Interviewer: The target is nucleoid-associated protein EPN90_01555, from Bacteria candidate phyla, or possibly one domain of it: MFSKLKQFKDMRSQAKNIQSALAGESAEGSAAWGKVKVVMNGNQEVTTVSIDSELLQEKAKLETALKEATNEVIKKIQKIMTEKVKKMGGLPGIGT

The starting design is a 94-residue minibinder: LRRIARRLRRAIREFRRQARDEARSEESRRAALSVARILARLLRLVQNPSATGASFLLAFINAFVDVPDGATDLQQEHMGEVFQEFERETARAQ

A model of the two together, with the target as the first chain:
């Protein structure tokens, strides 16, 4: 009874620490020679989208570049997230 | 994953029942509804064949943080039990 409540509170405390640490992590995906950039934080929130004005007239190139930049940053952030959680010891009772 | 989904559905129904239980305080009922919504988001993720382990990890982190301060000790324990059952089921699938 008390041990189960303590486990929940410990897990919540650690989850808050991890969420805070992930908010400080950042990664960038880019495409079209840097003309499209997408930046995410460790909580998978897009924080910046940058598009060179040259591409605003080239719909197909822009769509392809956005897809590439977005997929790249998702992969980078997922790697950072799993590595950061491992470094912090994970959540008690999850995945150990 | 079908066992995890069944457990999540069962837990969601129980918290929704608590949310409608007029014998409980309004604060407890609101907390139960919030927990049910959190679990419903997790259920949708479990049912998504494209979901990754990183997405599950983030969803669990957010679920623990999002449990409202008005949740009773028993509601918090129930949430923890659901997560422990999830962890046991994923270990067996490996």
């Amino acid at each position: 009874m008390f041990s189960k409540l303590k486990q929940f509170k410990d897990m919540r405390s650690q989850a808050k620490n991890i969420q805070s640490a992930l908010a400080g992590e950042s990664a960038e995906g880019s495409a079209a020679w840097g003309k499209v950039k997408v930046v995410m934080n460790g909580n998978q929130e897009v924080t910046t989208v940058s598009i060179d004005s040259e591409l605003l007239q080239e719909k197909a190139k822009l769509e392809t570049a956005l897809k590439e930049a977005t997929n790249e940053v998702i992969k980078k952030i997922q790697k950072i997230m799993t590595e950061k959680v491992k470094k912090m010891g994970g959540l008690p009772g999850i995945g150990t | 994953l079908r066992r995890i989904a069944r457990r999540l559905r069962r837990a969601i129904r129980e918290f929704r029942r608590q949310a409608r239980d007029e014998a409980r305080s309004e604060e407890s009922r609101r907390a139960a509804l919030s927990v049910a919504r959190i679990l419903a988001r997790l259920l949708r993720l479990v049912q998504n064949p494209s979901a990754t382990g990183a997405s599950f990890l983030l969803a669990f982190i957010n679920a623990f943080v999002d449990v409202p301060d008005g949740a009773t000790d028993l509601q918090q324990e129930h949430m923890g039990e659901v997560f422990q059952e999830f962890e046991r089921e994923t270990a067996r699938a490996q």

How does it sit?

Designer: Every structure and outcome here is computed, and no binding has been measured. The binder's third helix lays Leu57, Leu58, Ile61, Phe64 and Val65 against the target, while its Asn62 hydrogen-bonds to target Gln19. The following loop holds target Arg12, and the fourth helix lies along target Lys4, Leu5 and Phe8.

Interviewer: Binder Glu87, in the fourth helix, rests against target Ile94. Does Glu87Gly weaken predicted binding?

Designer: No, the prediction is that it strengthens it, so this becomes the working design. Glycine makes no lasting contact, but binder Phe60 now meets target Leu91, and binder Phe83 meets target Phe8. Removing a charge beside a nonpolar side chain may let the neighbouring surfaces settle together.

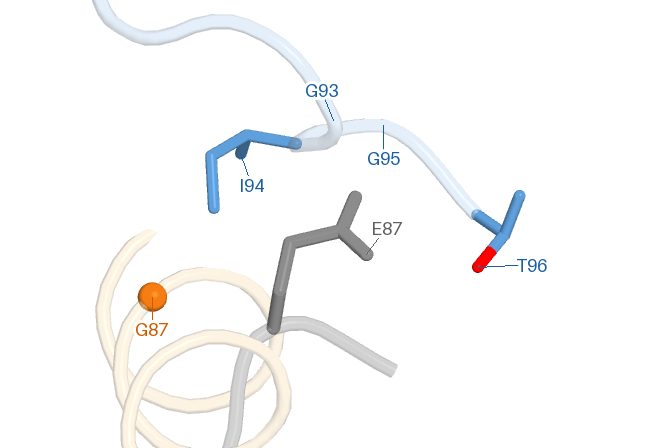
Glu87Gly, with the old side chain in gray, the new residue in orange, and target Gly93, Ile94, Gly95 and Thr96 in blue. Throughout, dashed lines are the polar contacts of just the one model drawn; the text counts only contacts that most of the models share.

Interviewer: Glu77, in the same helix, lies against target Lys4 and Leu5. Assume Glu77Ala were introduced. Is binding predicted to drop?

Designer: No, it's predicted to stay level, and Glu77 stays. Alanine touches both residues, though binder Glu81 loses its salt bridge to target Lys4. The long acidic side chain seems dispensable.

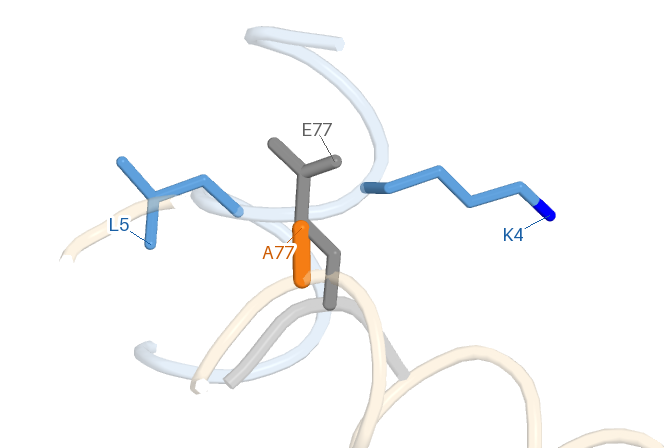
Glu77Ala beside target Lys4 and Leu5.

Interviewer: Glu77Asp shortens that side chain but keeps its charge. Would you label the variant gain, loss or neutral?

Designer: Neutral, as modelled, so it isn't adopted. Aspartate hydrogen-bonds to the backbone of target Ser3, Lys4 and Leu5, but binder Glu81 again loses its salt bridge. The two effects may cancel.

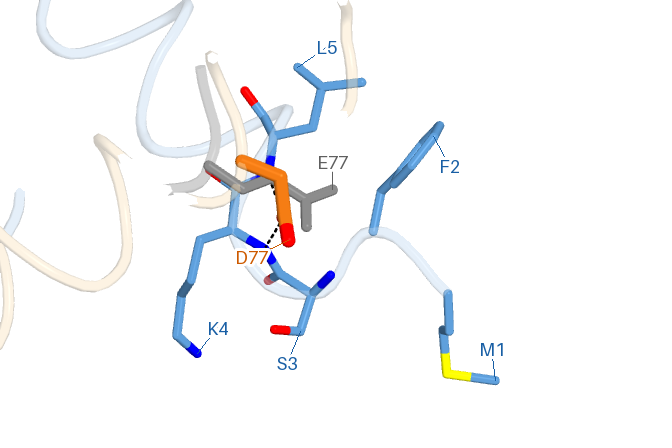
Glu77Asp with target Met1 through Leu5.

Interviewer: Val65, in the third helix, touches target Ala15, Lys16 and Gln19, and its backbone bonds to target Arg12. I'm curious whether Val65Ser leaves the target bound more firmly.

Designer: No, less firmly in the prediction. Serine hydrogen-bonds to target Gln19 but gives up valine's packing, which a small polar group probably can't make up for.

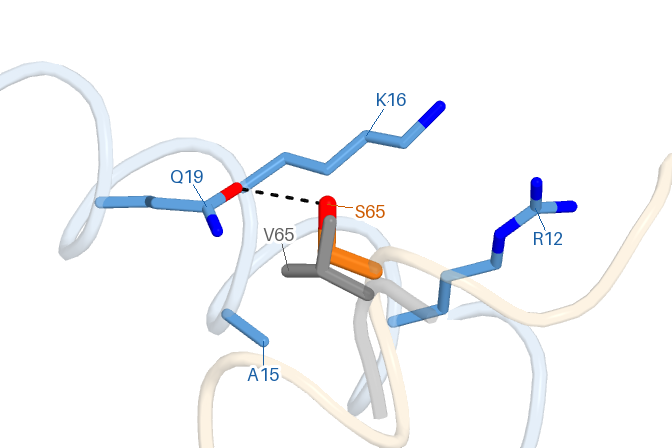
Val65Ser among target Arg12, Ala15, Lys16 and Gln19.

Interviewer: The binder's loop residue Asp69 forms a salt bridge with target Arg12. Tell me plainly whether Asp69Trp helps or harms.

Designer: It harms predicted binding severely. Tryptophan only grazes target Arg12 and Lys16. The likely cost is the salt bridge, since a neutral ring offers arginine no opposite charge.

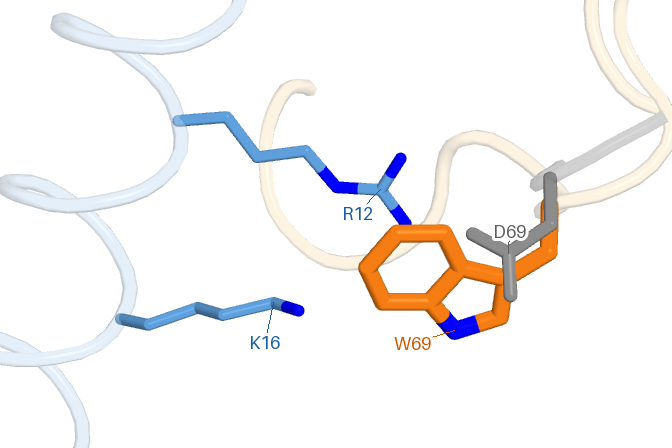
Asp69Trp near target Arg12 and Lys16.

Interviewer: Gln84, in the fourth helix, contacts target Met11 and Ile94 in the working design. Does Gln84Arg weaken binding?

Designer: No, predicted binding looks unaffected, and glutamine remains. Arginine merely brushes target Gln7 and Pro92, while binder Leu57 picks up target Ile94, perhaps offsetting the lost packing.

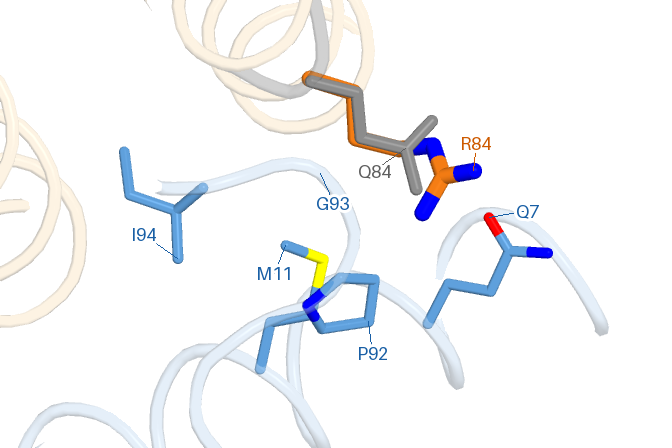
Gln84Arg with target Gln7, Met11, Pro92 and Ile94.

Interviewer: Ser55, early in the third helix, lightly touches target Gln78. With Ser55Asp, is binding predicted to drop?

Designer: No, it's predicted to rise, and the substitution joins Glu87Gly in the working design. Aspartate only skims target Gln44 and Gln78, and binder Phe64 loses some packing, so the contacts don't explain the gain. An added negative charge may suit this lysine-rich target.

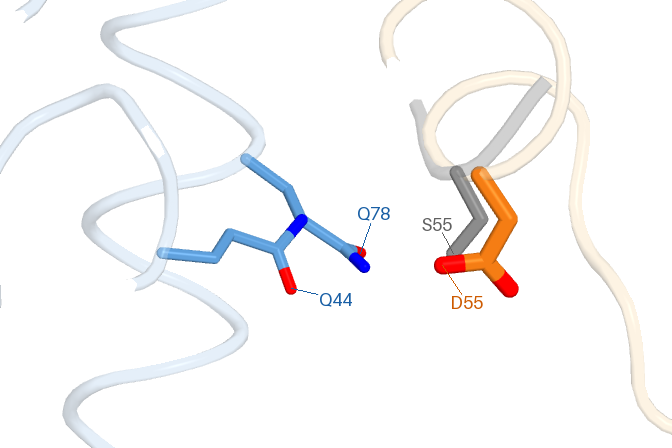
Ser55Asp beside target Gln44 and Gln78.

Interviewer: Thr52, in the loop before that helix, also just reaches target Gln78. Is Thr52Trp a gain, a loss or neutral?

Designer: A large predicted loss. Tryptophan finds no stable partner, and contacts shift elsewhere: binder Asp55 bonds to target Gln44, while binder Phe83 leaves target Phe8. The bulky ring may disturb the loop and the seating of the helices.

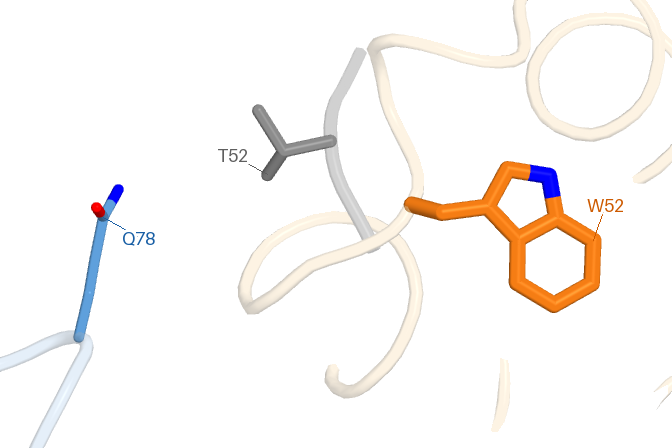
Thr52Trp near target Gln78.

Interviewer: Back to binder Val65, against target Ala15, Lys16 and Gln19. Does Val65Asn hold the target more firmly than the working design does?

Designer: No, far less firmly, by the prediction. Asparagine keeps contact with target Lys16 and hydrogen-bonds to Gln19, but no longer reaches Ala15. As with serine, a polar bond seems a poor trade for valine's nonpolar fit.

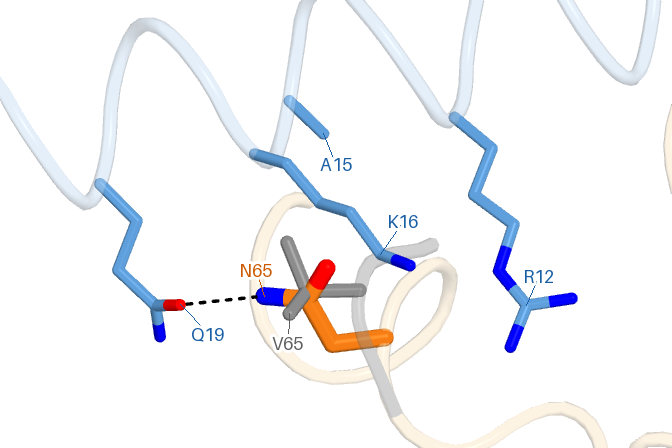
Val65Asn among target Arg12, Ala15, Lys16 and Gln19.

Interviewer: Asp73, in the fourth helix, leans on target Leu5. Plainly, does Asp73Ser help or harm?

Designer: Neither, really, in the prediction, so aspartate stays. Serine keeps the same contact, suggesting that the charge isn't needed here.

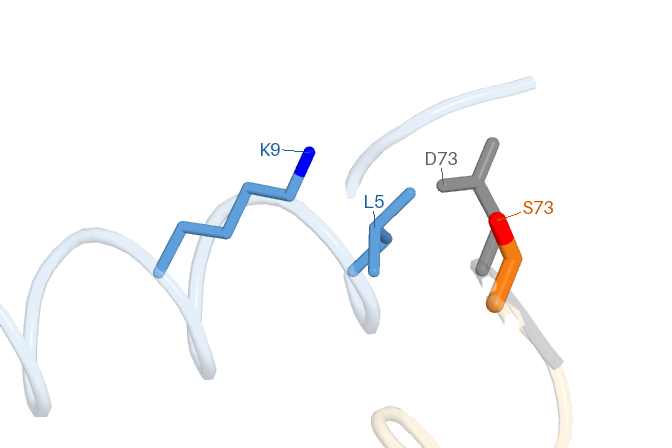
Asp73Ser with target Leu5 and Lys9.

Interviewer: Asp73Phe puts a ring in that same spot by target Leu5. Does it weaken binding?

Designer: Yes, predicted binding falls sharply. Phenylalanine touches target Met1 and Leu5, but binder Glu77 loses target Leu5, and binder Phe60 loses target Leu91. The ring may crowd a site where smaller residues fit.

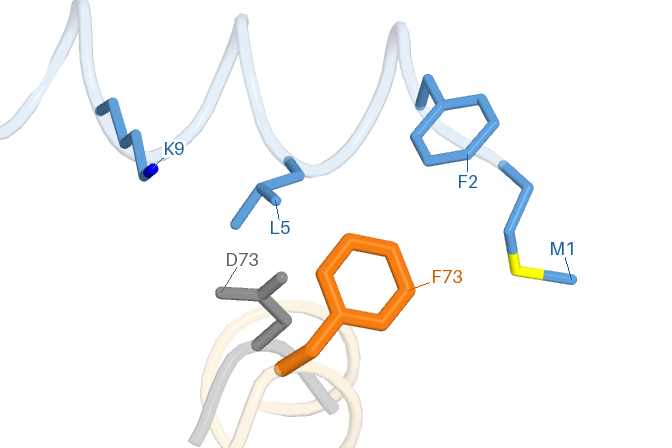
Asp73Phe with target Met1, Phe2, Leu5 and Lys9.

Interviewer: A turn along the binder's helix, Gln76 sits against target Leu5 and Phe8. Suppose Gln76Phe were introduced. Is binding predicted to drop?

Designer: Yes, it's predicted to drop. Phenylalanine touches the same residues, so the contacts leave the loss unexplained. Nonpolar neighbours don't guarantee that a ring will help.

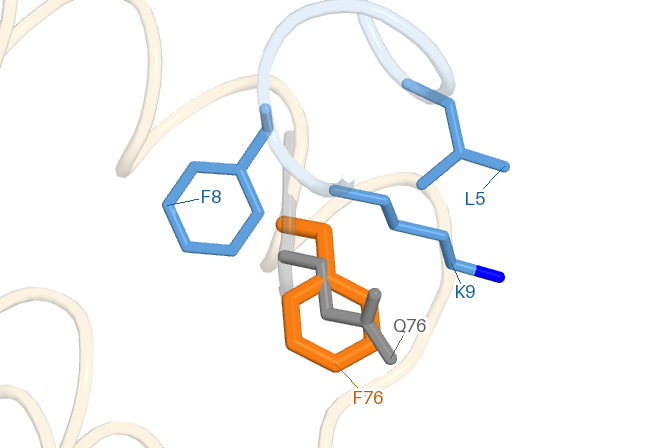
Gln76Phe beside target Leu5, Phe8 and Lys9.

Interviewer: Return to binder Thr52 and its glancing contact with target Gln78. How would you label Thr52Ser?

Designer: Neutral for predicted binding, and threonine is retained. Serine makes the same faint contact. Set beside the tryptophan variant, this suggests that the loop prefers something small and polar.

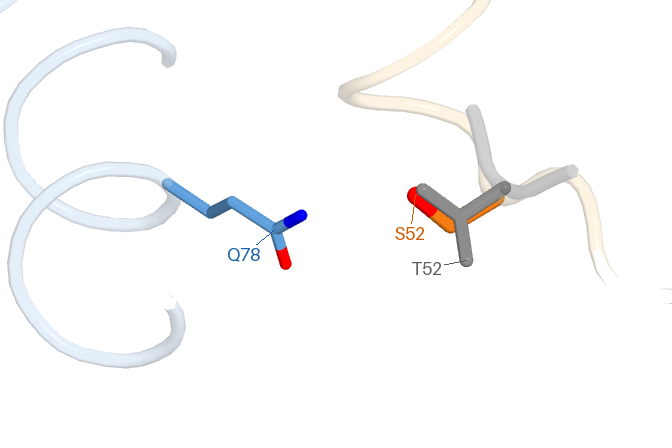
Thr52Ser near target Gln78.

Interviewer: Phe60, in the third helix, presses against target Met11, Leu91 and Ile94. I'd like your view on whether Phe60Leu leaves the target more firmly bound.

Designer: Yes, more firmly as modelled, and it enters the working design. Leucine gives up target Met11 but keeps Leu91 and Ile94. Binder Phe64 regains target Ala15 and Leu91, and target Met81 passes from binder Leu58 to Leu57. A smaller nonpolar side chain may let its neighbours fit more closely.

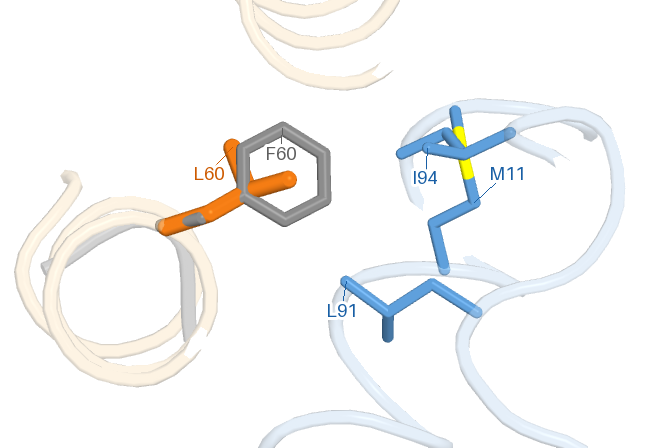
Phe60Leu with target Met11, Leu91 and Ile94.

Interviewer: So Leu57, in the same helix, now rests on target Met81 and Val85. Does Leu57Lys help or harm?

Designer: It harms predicted binding. Lysine leaves both for target Ile94, and a hydrogen bond that binder Asp55 makes to target Gln78 in the working design disappears. A charged tip probably suits that nonpolar patch poorly.

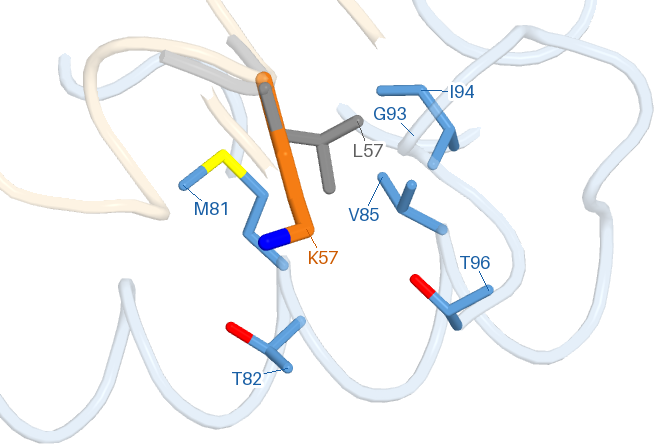
Leu57Lys with target Met81, Thr82, Val85 and Ile94.

Interviewer: Leu57Ala keeps the position facing target Met81 and Val85 nonpolar. Does it weaken binding?

Designer: Yes, and the predicted loss is large. Alanine has no sustained contact with the target, and binder Asp55 again loses its hydrogen bond. The position seems to need reach as well as hydrophobicity.

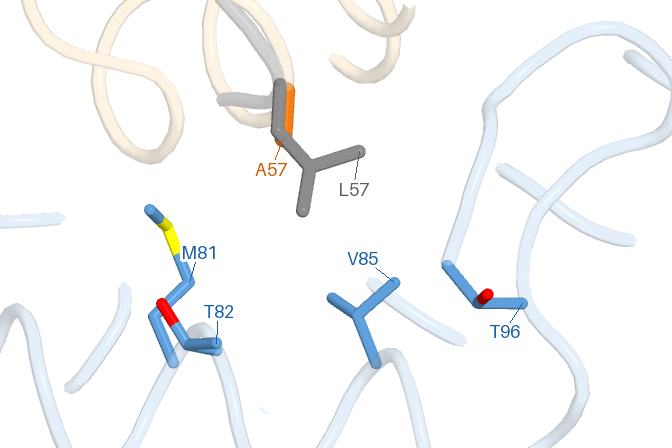
Leu57Ala with target Met81, Thr82 and Val85.

Interviewer: Gly53, at the start of the third helix, has no regular target partner. Assuming Gly53Pro, is binding predicted to drop?

Designer: No, it's expected to stay level, so glycine stays. Proline doesn't engage the target either. Its ring is often tolerated in a helix's first turn, which may apply here.

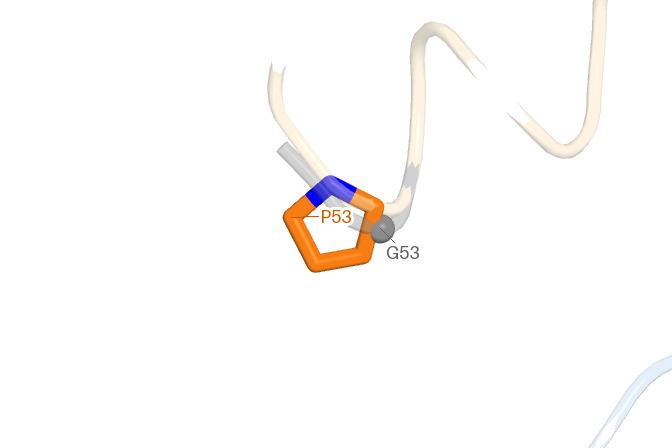
Gly53Pro, with no target residue near enough to draw.

Interviewer: Next door, binder Ala54 nestles against target Gln78. Is Ala54Thr a gain, a loss or neutral?

Designer: A predicted loss. Threonine adds contact with target Met81, but binder Leu57 loses that residue, binder Leu58 loses target Asn43, and binder Asp55 no longer bonds to target Gln78. The branched side chain may push its neighbours out of place.

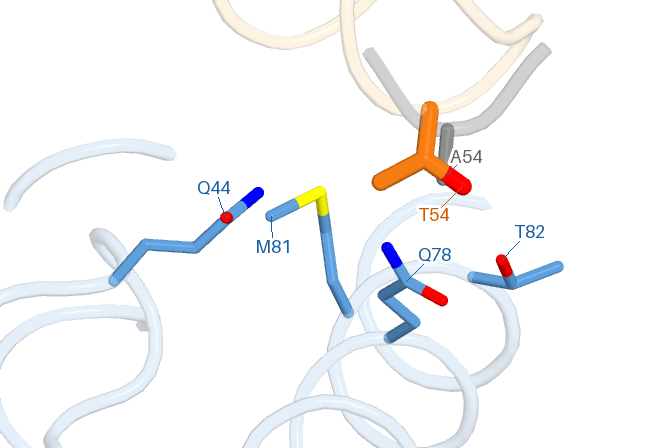
Ala54Thr among target Gln44, Gln78, Met81 and Thr82.

Interviewer: Binder Glu77 still lies on target Lys4 and Leu5. Tell me whether Glu77Leu helps or harms.

Designer: Neither, according to the prediction, and it isn't carried forward. Leucine keeps both contacts and adds target Met1, while binder Glu81 loses its salt bridge. Together with alanine and aspartate, that points to a tolerant position.

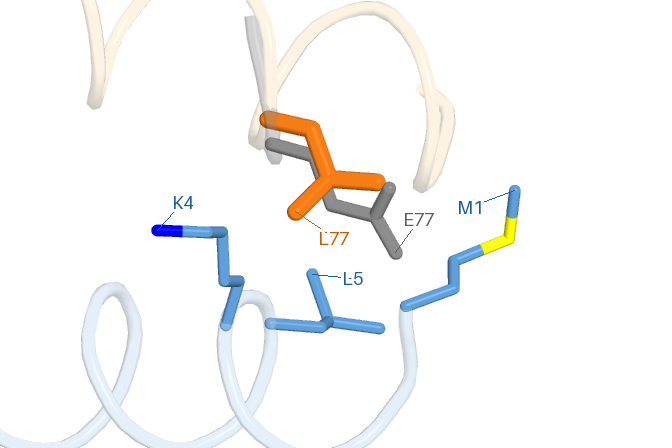
Glu77Leu beside target Met1, Lys4 and Leu5.

Interviewer: Which design comes out best overall?

Designer: Glu87Gly + Ser55Asp + Phe60Leu, which has a confidently modelled interface and is predicted to bind far better than the start: LRRIARRLRRAIREFRRQARDEARSEESRRAALSVARILARLLRLVQNPSATGADFLLALINAFVDVPDGATDLQQEHMGEVFQEFGRETARAQ

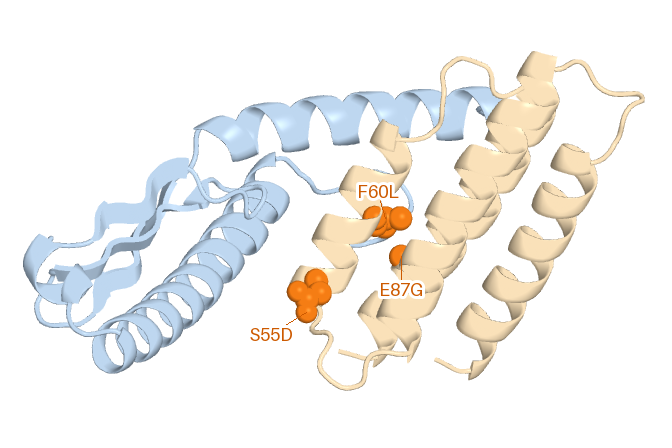
The final complex, with the target in pale blue, the binder in pale orange, and Glu87Gly, Ser55Asp and Phe60Leu as orange spheres.

Interviewer: What does this target want from a binder?

Designer: The predictions favor a closely fitted nonpolar face on the binder's third helix: leucine at 57 for target Met81 and Val85, leucine over phenylalanine at 60 for target Leu91 and Ile94, valine at 65 for target Ala15, Lys16 and Gln19, and a small alanine at 54. Binder Leu58, Ile61 and Phe64 complete that face, with Asn62 adding a hydrogen bond, though no variant tests them.

Around that face, they favor aspartate at binder position 69 to pair with target Arg12, aspartate at 55 near target Gln78, glutamine over phenylalanine at 76, and glycine over glutamate at 87. Binder positions 53, 77 and 84 tolerate the substitutions tried. The predictions argue against large rings at 52, 69 and 73, polar residues at 65, and a short or positively charged side chain at 57.